Substitutions in a nanobody against a retron-type reverse transcriptase

The starting design is a 112-residue nanobody that sits on a largely helical, arginine-rich face of a retron-type reverse transcriptase from Pseudomonadota, using all three CDR loops and part of its framework. All structures and binding outcomes here are computed predictions, and none has been measured.

Target sequence: MVSPDAVKRFKVRVRELTGRNTGRSLEQLIQPLKRYLMGWKSYYGMNEWPSIMRELNGWIRRRLRSVLWKQWKTGSKRYKELRRRDVRKDLAARTVGSSHKQWRISNSPALSIALPNQLFIKLGLPEL

Starting design: EVQLVESGGGLVQAGGSLRLSCVASGITISTDNVAWYRQPPGNERDWVATIWDGEPEYADSVKGRFTVSRDNAKNTLYLQMNSLEPEDTATYYCWDNDYNIWGQGTLVTVSS

In silico complex, binder last:
Amino acid sequence: MVSPDAVKRFKVRVRELTGRNTGRSLEQLIQPLKRYLMGWKSYYGMNEWPSIMRELNGWIRRRLRSVLWKQWKTGSKRYKELRRRDVRKDLAARTVGSSHKQWRISNSPALSIALPNQLFIKLGLPEL
Amino acid sequence: EVQLVESGGGLVQAGGSLRLSCVASGITISTDNVAWYRQPPGNERDWVATIWDGEPEYADSVKGRFTVSRDNAKNTLYLQMNSLEPEDTATYYCWDNDYNIWGQGTLVTVSS
Repeated sequence: MVSPDAVKRFKVRVRELTGRNTGRSLEQLIQPLKRYLMGWKSYYGMNEWPSIMRELNGWIRRRLRSVLWKQWKTGSKRYKELRRRDVRKDLAARTVGSSHKQWRISNSPALSIALPNQLFIKLGLPEL
Repeated sequence: EVQLVESGGGLVQAGGSLRLSCVASGITISTDNVAWYRQPPGNERDWVATIWDGEPEYADSVKGRFTVSRDNAKNTLYLQMNSLEPEDTATYYCWDNDYNIWGQGTLVTVSS
């Protein structure tokens, strides 16, 4: 059974592993997560509560989206990156022009389109 | 088990209206980043509308005609579609980002 304390420690550790992110690509951010996530899955994966595992998978992806948004830093860079990733110009402009903070933006439709769930799987992010 | 089930699709004449429903079971629908997508015949899935952080966002092609909403008591996401056009013909899918699950889709056909 995954306790609330275990979830709290999990999130702390993922933040630590992705905390020094300046200049690191998405692939480079995922690398240190692989070992930790596989170990965590091995220890807790015998339980049959798939909803908590799906929730944590979603949280990890949101954390990574938040990191990339921070790395892009400027509105001009953010717009360019969204456009390159098939976000239409109206949505890209609204997202970049919003006053929302990084964590709120990380779950926006623009970020879901630009950094889709399958991208993380393709880059080797383990699913819990 | 965790499921999303869409309903409410059908055949409608141009200018008409339909309301789509997406009922979640096995989970509470996420309060953040739940969406409608559609797949026109022979084309890829395309984004329609999202609720994130309690606020709706729409693709420009549907803004002003479609309304996304949520009923927490019924664990249901809705898409109200007004002033339908033949270009809205597609299979409509409900998606919950956090759980990474899709419904099976509901077909909407808009005839001229």

Numbering runs sequentially along each chain, without an antibody scheme. The binder's W52, in CDR2, lies against the target's H100, R104, I105 and N107 to P109, while framework W47 covers the target's L91, P109 and I113. Acidic binder residues pair with the target's R62, R88, R94 and R104. CDR1 hydrogen-bonds to the target's N107 and S112, and CDR3 reaches its R54, R61 and N117. This design is the first running best.

The first mutant changes E to D at position 55, in CDR2, and outperforms the starting design in silico. The glutamate forms a salt bridge with the target's R104, whereas the shorter aspartate makes no steady target contact in this model. The contacts do not explain the gain. D55 is carried forward into the running best.

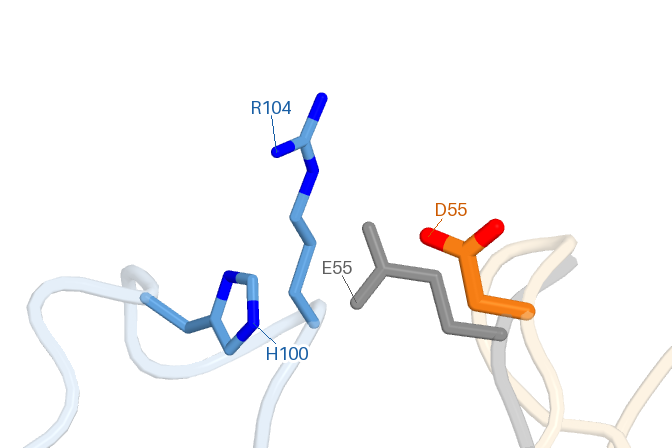
E to D at position 55, with the old side chain in gray, the new one in orange and the target's H100 and R104 in blue. Each close-up shows one of several predicted models, with close polar atoms joined by dashes; only those that persist from model to model count as bonds in the text.

Combining N to T at position 33 in CDR1 with D to G at position 98 in CDR3 gives a mutant that underperforms badly in silico. Before the change, N33 hydrogen-bonds to the target's N107 and S112, and the backbone of D98 bonds to the target's R61. Afterward, no reliable pose emerges. Threonine has less reach and glycine may loosen the loop, but their effects cannot be separated.

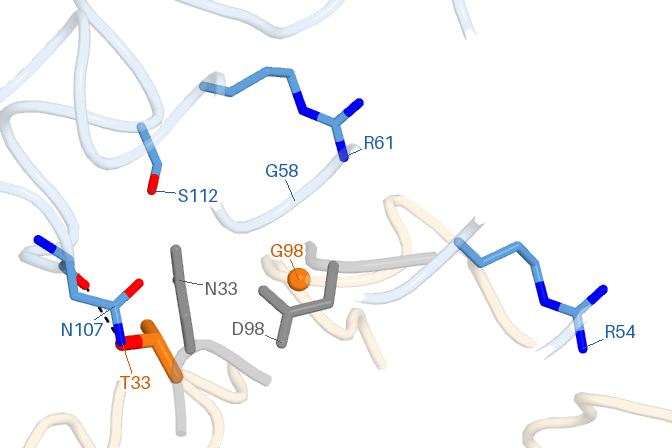
N to T at position 33 and D to G at position 98, with the target's R54, G58, R61, N107 and S112.

With E to M at position 57 in CDR2 and N to S at position 97 in CDR3, the next mutant falls far below the running best in silico. E57 pairs with the target's R94 and rests on its P109, while the backbone of N97 bonds to the target's R61 and N117. The mutant cannot be placed with confidence. Methionine cannot form a salt bridge, which may contribute.

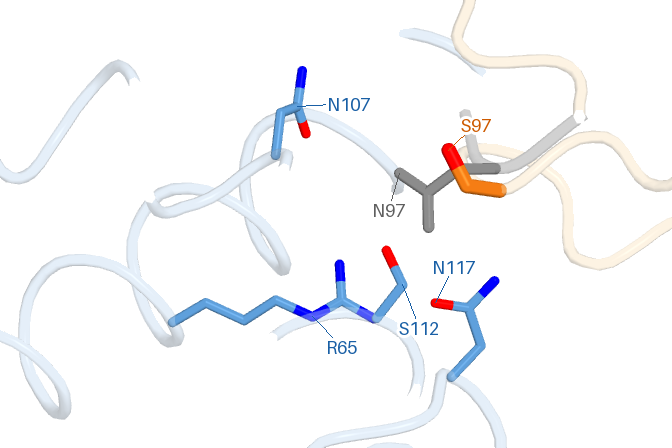
N to S at position 97, overlaid on the earlier pose, with the target's R65, N107, S112 and N117.

D to T at position 32 in CDR1, together with N to G at position 97, underperforms by a wide margin in silico. In the running best, D32 only grazes the target's R62 and N107, while N97 holds backbone bonds to the target. The mutant's placement is uncertain. Glycine could in principle keep those bonds, so added flexibility or the change at position 32 may be responsible.

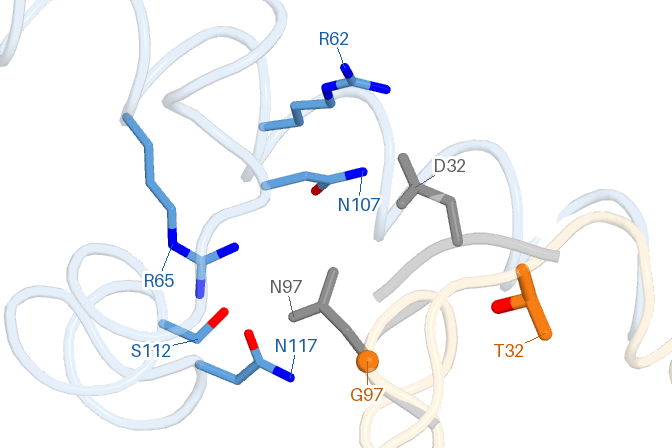
N to G at position 97 and D to T at position 32, overlaid on the earlier pose, with the target's R62, R65, N107, S112 and N117.

On its own, N to D at position 97 greatly underperforms in silico. The nanobody adopts a different pose, in which D97 forms salt bridges with the target's K11 and R15 and a hydrogen bond with its W59, instead of bonding to R61 and N117. Aspartate matches asparagine in size but adds charge and loses a hydrogen-bond donor, which suggests that the original site prefers a neutral amide.

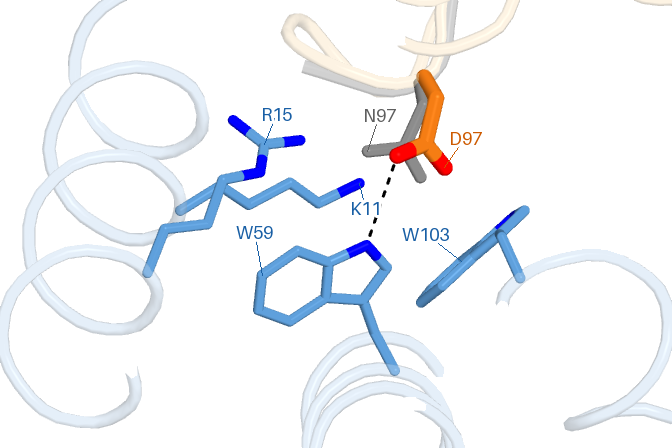
N to D at position 97, with the old binder overlaid on the new pose beside the target's K11, R15, W59 and W103.

Two CDR1 substitutions, D to Q at position 32 and N to T at position 33, leave the mutant far behind in silico. Q32 finds no steady partner. T33 still touches the target's N107 and bonds to its backbone, but lacks the asparagine's bond to the target's S112. The binder's N97 also loses its bond to the target's R61, so the disturbance appears to spread into CDR3.

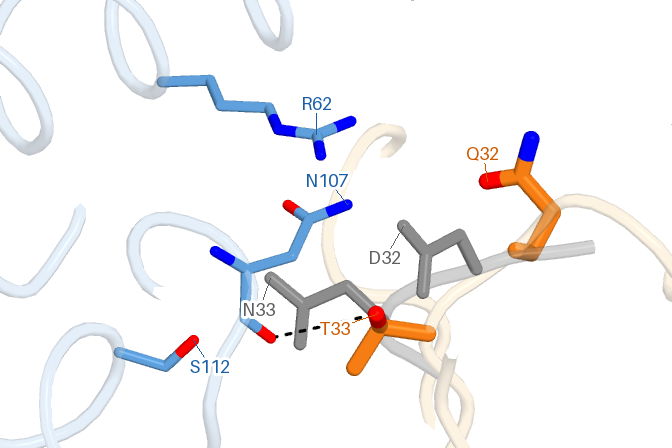
N to T at position 33 and D to Q at position 32, with the target's R62, N107 and S112.

A mutant carrying N to G at position 33 and W to F at position 52 underperforms severely in silico. No dependable pose is found. Glycine removes the side chain that meets the target's N107 and S112, and phenylalanine offers less surface than tryptophan to the target patch from H100 to P109. Either loss could matter.

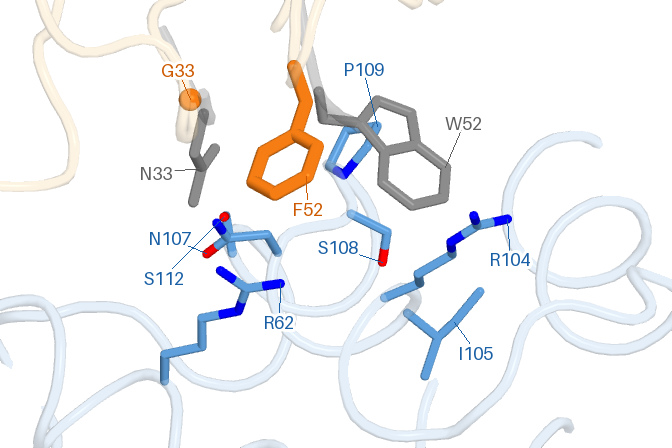
W to F at position 52 and N to G at position 33, overlaid on the earlier pose, with the target's R104, I105, N107, S108 and P109.

Changing D to F at position 53 in CDR2 and I to L at position 101 in CDR3 underperforms the running best in silico. F53 lies against the target's R104 and N107 but gives up the aspartate's salt bridge to R104, and L101 loses a faint contact with the target's R54. Elsewhere, the binder's K63 and N97 gain bonds to the target's D90 and N107, while N33 loses contacts with N107 and Y58 loses its bond to R94. Ring packing may be a poor replacement for charge pairing here, though the cause is not isolated.

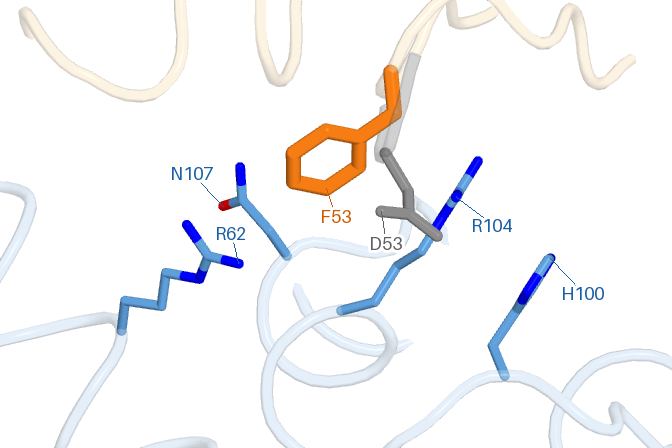
D to F at position 53, with the target's R62, H100, R104 and N107.

The single substitution W to Y at position 52 underperforms heavily in silico. The tryptophan's broad contact with the target, from H100 to P109, gives way to an uncertain pose. As with phenylalanine, the likely reading is that a single ring covers this patch less well than the larger indole.

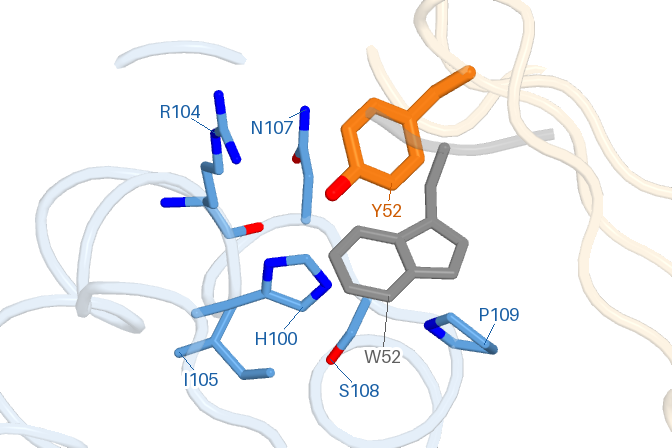
W to Y at position 52, overlaid on the earlier pose, with the target's H100, R104, I105, N107, S108 and P109.

Y to W at position 58, in CDR2, also stands alone, and it underperforms sharply in silico. Y58 meets the target only through a backbone bond to R94, yet the mutant has no trustworthy pose. The contacts do not account for this, although a bulkier ring might disturb the nanobody's own packing.

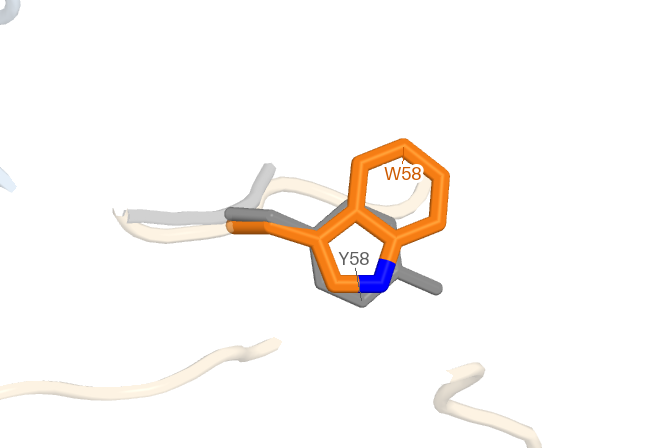
Y to W at position 58, overlaid on the earlier pose, with no target residue close enough to be drawn.

When N to T at position 33 is paired with N to Q at position 100 in CDR3, the mutant fares far worse in silico. N100 lies against the target's N117 and hydrogen-bonds to it, and the mutant does not settle convincingly. Every mutant containing T33 has done poorly, so the longer amide at position 100 cannot be blamed by itself.

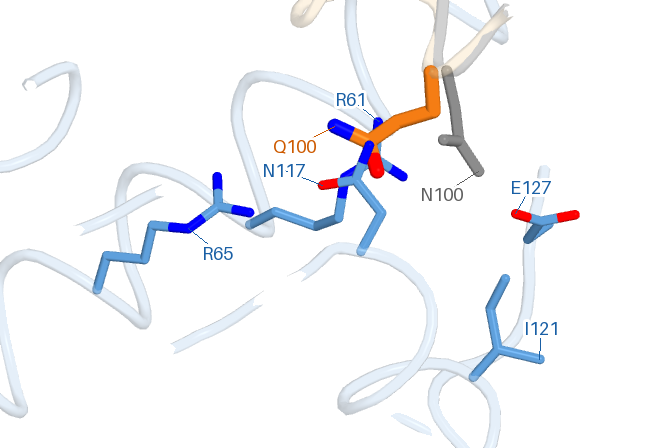
N to Q at position 100, overlaid on the earlier pose, with the target's R61, R65, N117, I121 and E127.

T to P at position 31 and D to N at position 32, both in CDR1, together outperform the running best in silico. Position 31 makes no steady target contact before or after. N32 gains a backbone bond to the target's N107, while the binder's N33 gives up some contacts with that residue. Proline may stiffen the loop in a useful shape, but neither substitution can take sole credit. Both are carried forward.

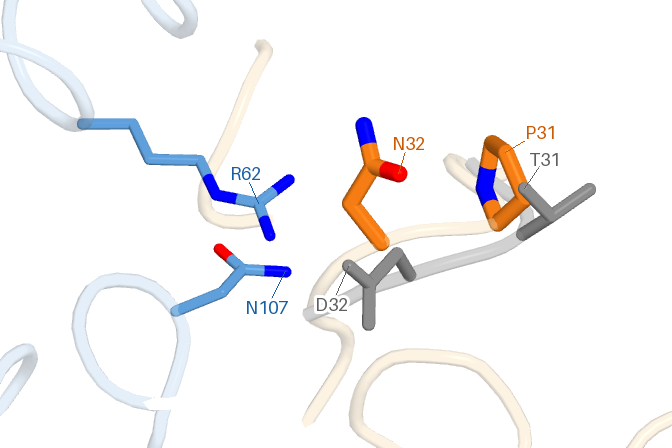
D to N at position 32 and T to P at position 31, with the target's R62 and N107.

The mutant with N to H at position 33 and N to Q at position 97 outperforms this updated running best in silico. H33 keeps the bond to the backbone of the target's N107 and lets go of S112. Q97 retains the backbone bonds to the target's R61 and N117 and trades a further bond to N117 for bonds to N107 and S112. The binder's W95 loses contact with the target's S112, and Y99 loses its bond to the target's R54. The longer neutral amide seems to take over part of position 33's role, and the pair joins the running best.

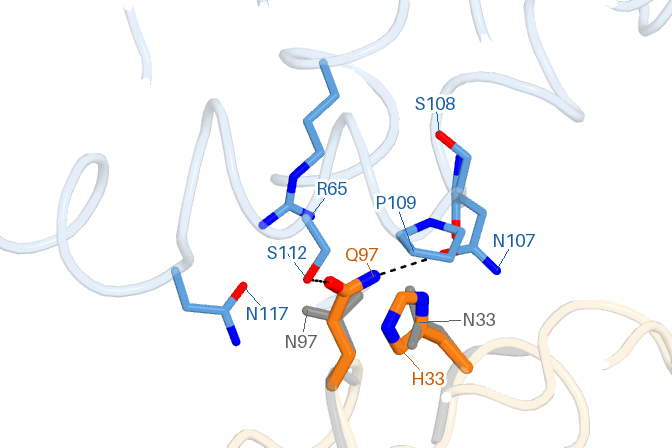
N to Q at position 97 and N to H at position 33, with the target's R65, N107, S108, P109, S112 and N117.

Next comes T to P at position 50, in CDR2, which underperforms drastically in silico. T50 rests against the target's P109, and the proline version yields no credible pose. Proline restricts the backbone and removes its hydrogen-bond donor, which may distort the strand leading to the binder's W52.

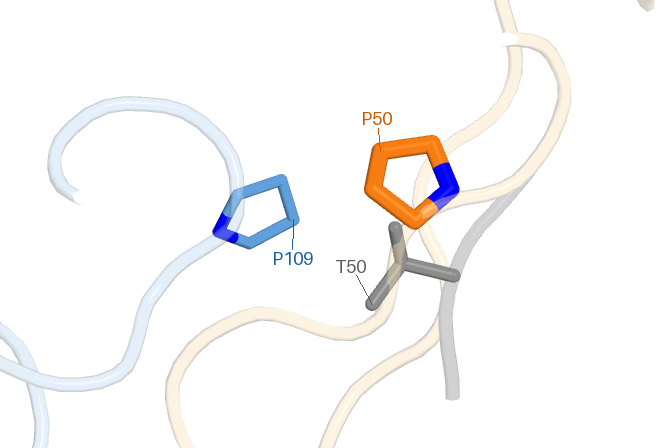
T to P at position 50, overlaid on the earlier pose, with the target's P109.

E to T at position 57 plus D to S at position 98 brings a large drop in silico. E57 lies along the target's L91 and P109 and pairs with its R94, while D98 touches the target's G58 and bonds to R61 through its backbone. The mutant's pose is unreliable. Removing two negative charges plausibly suits this basic surface poorly.

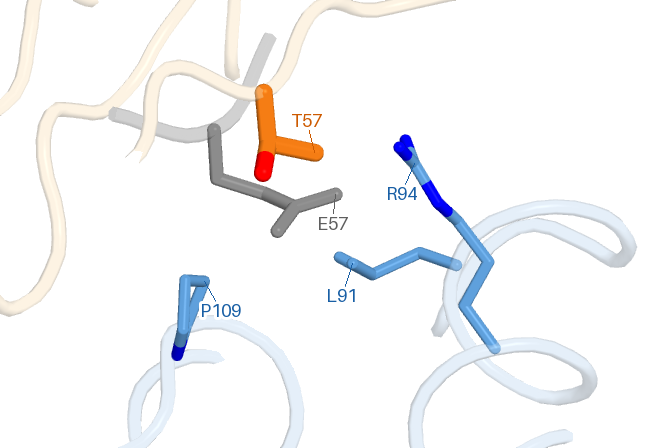
E to T at position 57, with the target's L91, R94 and P109.

With D to E at position 55 and E to Q at position 57, the mutant strongly underperforms in silico and is not confidently placed. In the running best, D55 now forms a salt bridge with the target's R104. Glutamine preserves the length of E57 but not the charge that pairs with the target's R94. Since the starting design holds its pose with glutamate at position 55, position 57 is the likelier cause, though this remains an inference.

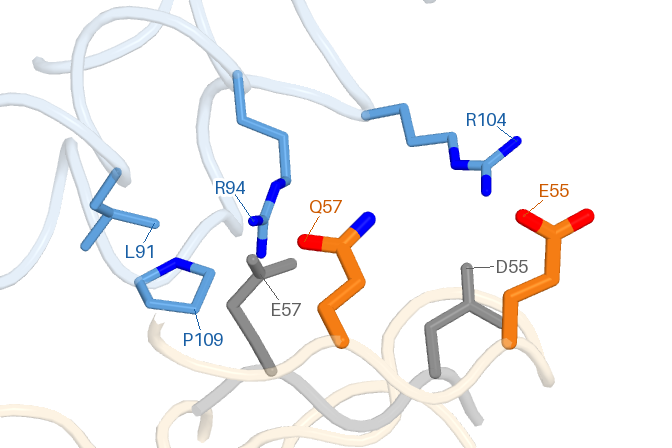
E to Q at position 57 and D to E at position 55, with the target's L91, R94, R104 and P109.

D to R at position 53, combined with Y to I at position 58, underperforms the running best by far in silico. D53 forms salt bridges with the target's R62 and R104, and the backbone of Y58 bonds to the target's R94. No convincing pose remains. An arginine among arginines would be expected to repel, although the substitution at position 58 may contribute too.

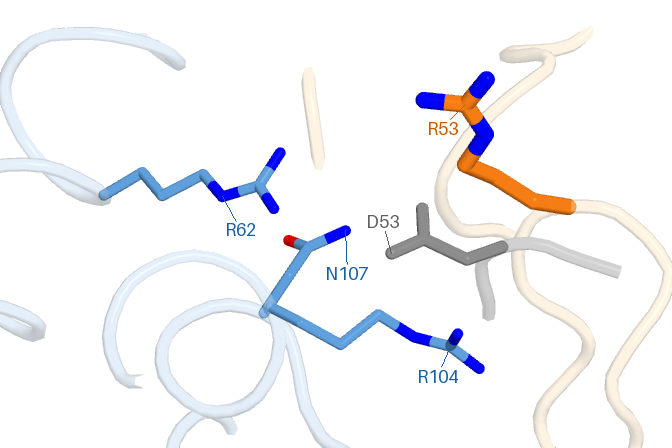
D to R at position 53, overlaid on the earlier pose, with the target's R62, R104 and N107.

The best design overall carries P31, N32, H33, D55 and Q97. It far outperforms the starting design in silico, and its interface is predicted with confidence.

Final design: EVQLVESGGGLVQAGGSLRLSCVASGITISPNHVAWYRQPPGNERDWVATIWDGDPEYADSVKGRFTVSRDNAKNTLYLQMNSLEPEDTATYYCWDQDYNIWGQGTLVTVSS

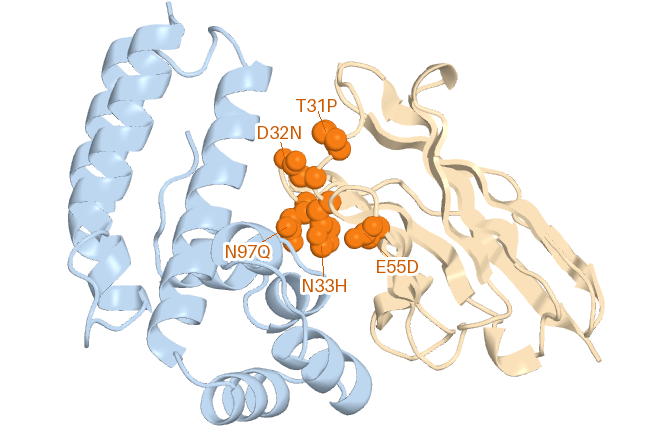
The whole final complex, with the target in pale blue, the binder in pale orange and the side chains that differ from the start as orange spheres.

For this target, the predictions favor a packed center ringed by acidic side chains. The binder's W52, W47 and T50 gather around the target's P109, and the best evidence for a specific side chain there is for tryptophan at position 52. Around them, the binder's D46 pairs with the target's R88, D53 with R62 and R104, D55 with R104, and E57 and D60 with R94. The target's N107, S112 and N117 appear to suit neutral hydrogen-bonding partners, supplied by the binder's N32, H33, Q97 and N100, with P31 favored in combination with N32.

The predictions argue against a smaller ring at binder position 52, proline at 50, aspartate at 97 and tryptophan at 58. Less certainly, because these substitutions appear only in pairs, they also disfavor threonine or glycine at 33, serine or glycine at 97, and removing the negative charge at 53, 57 or 98.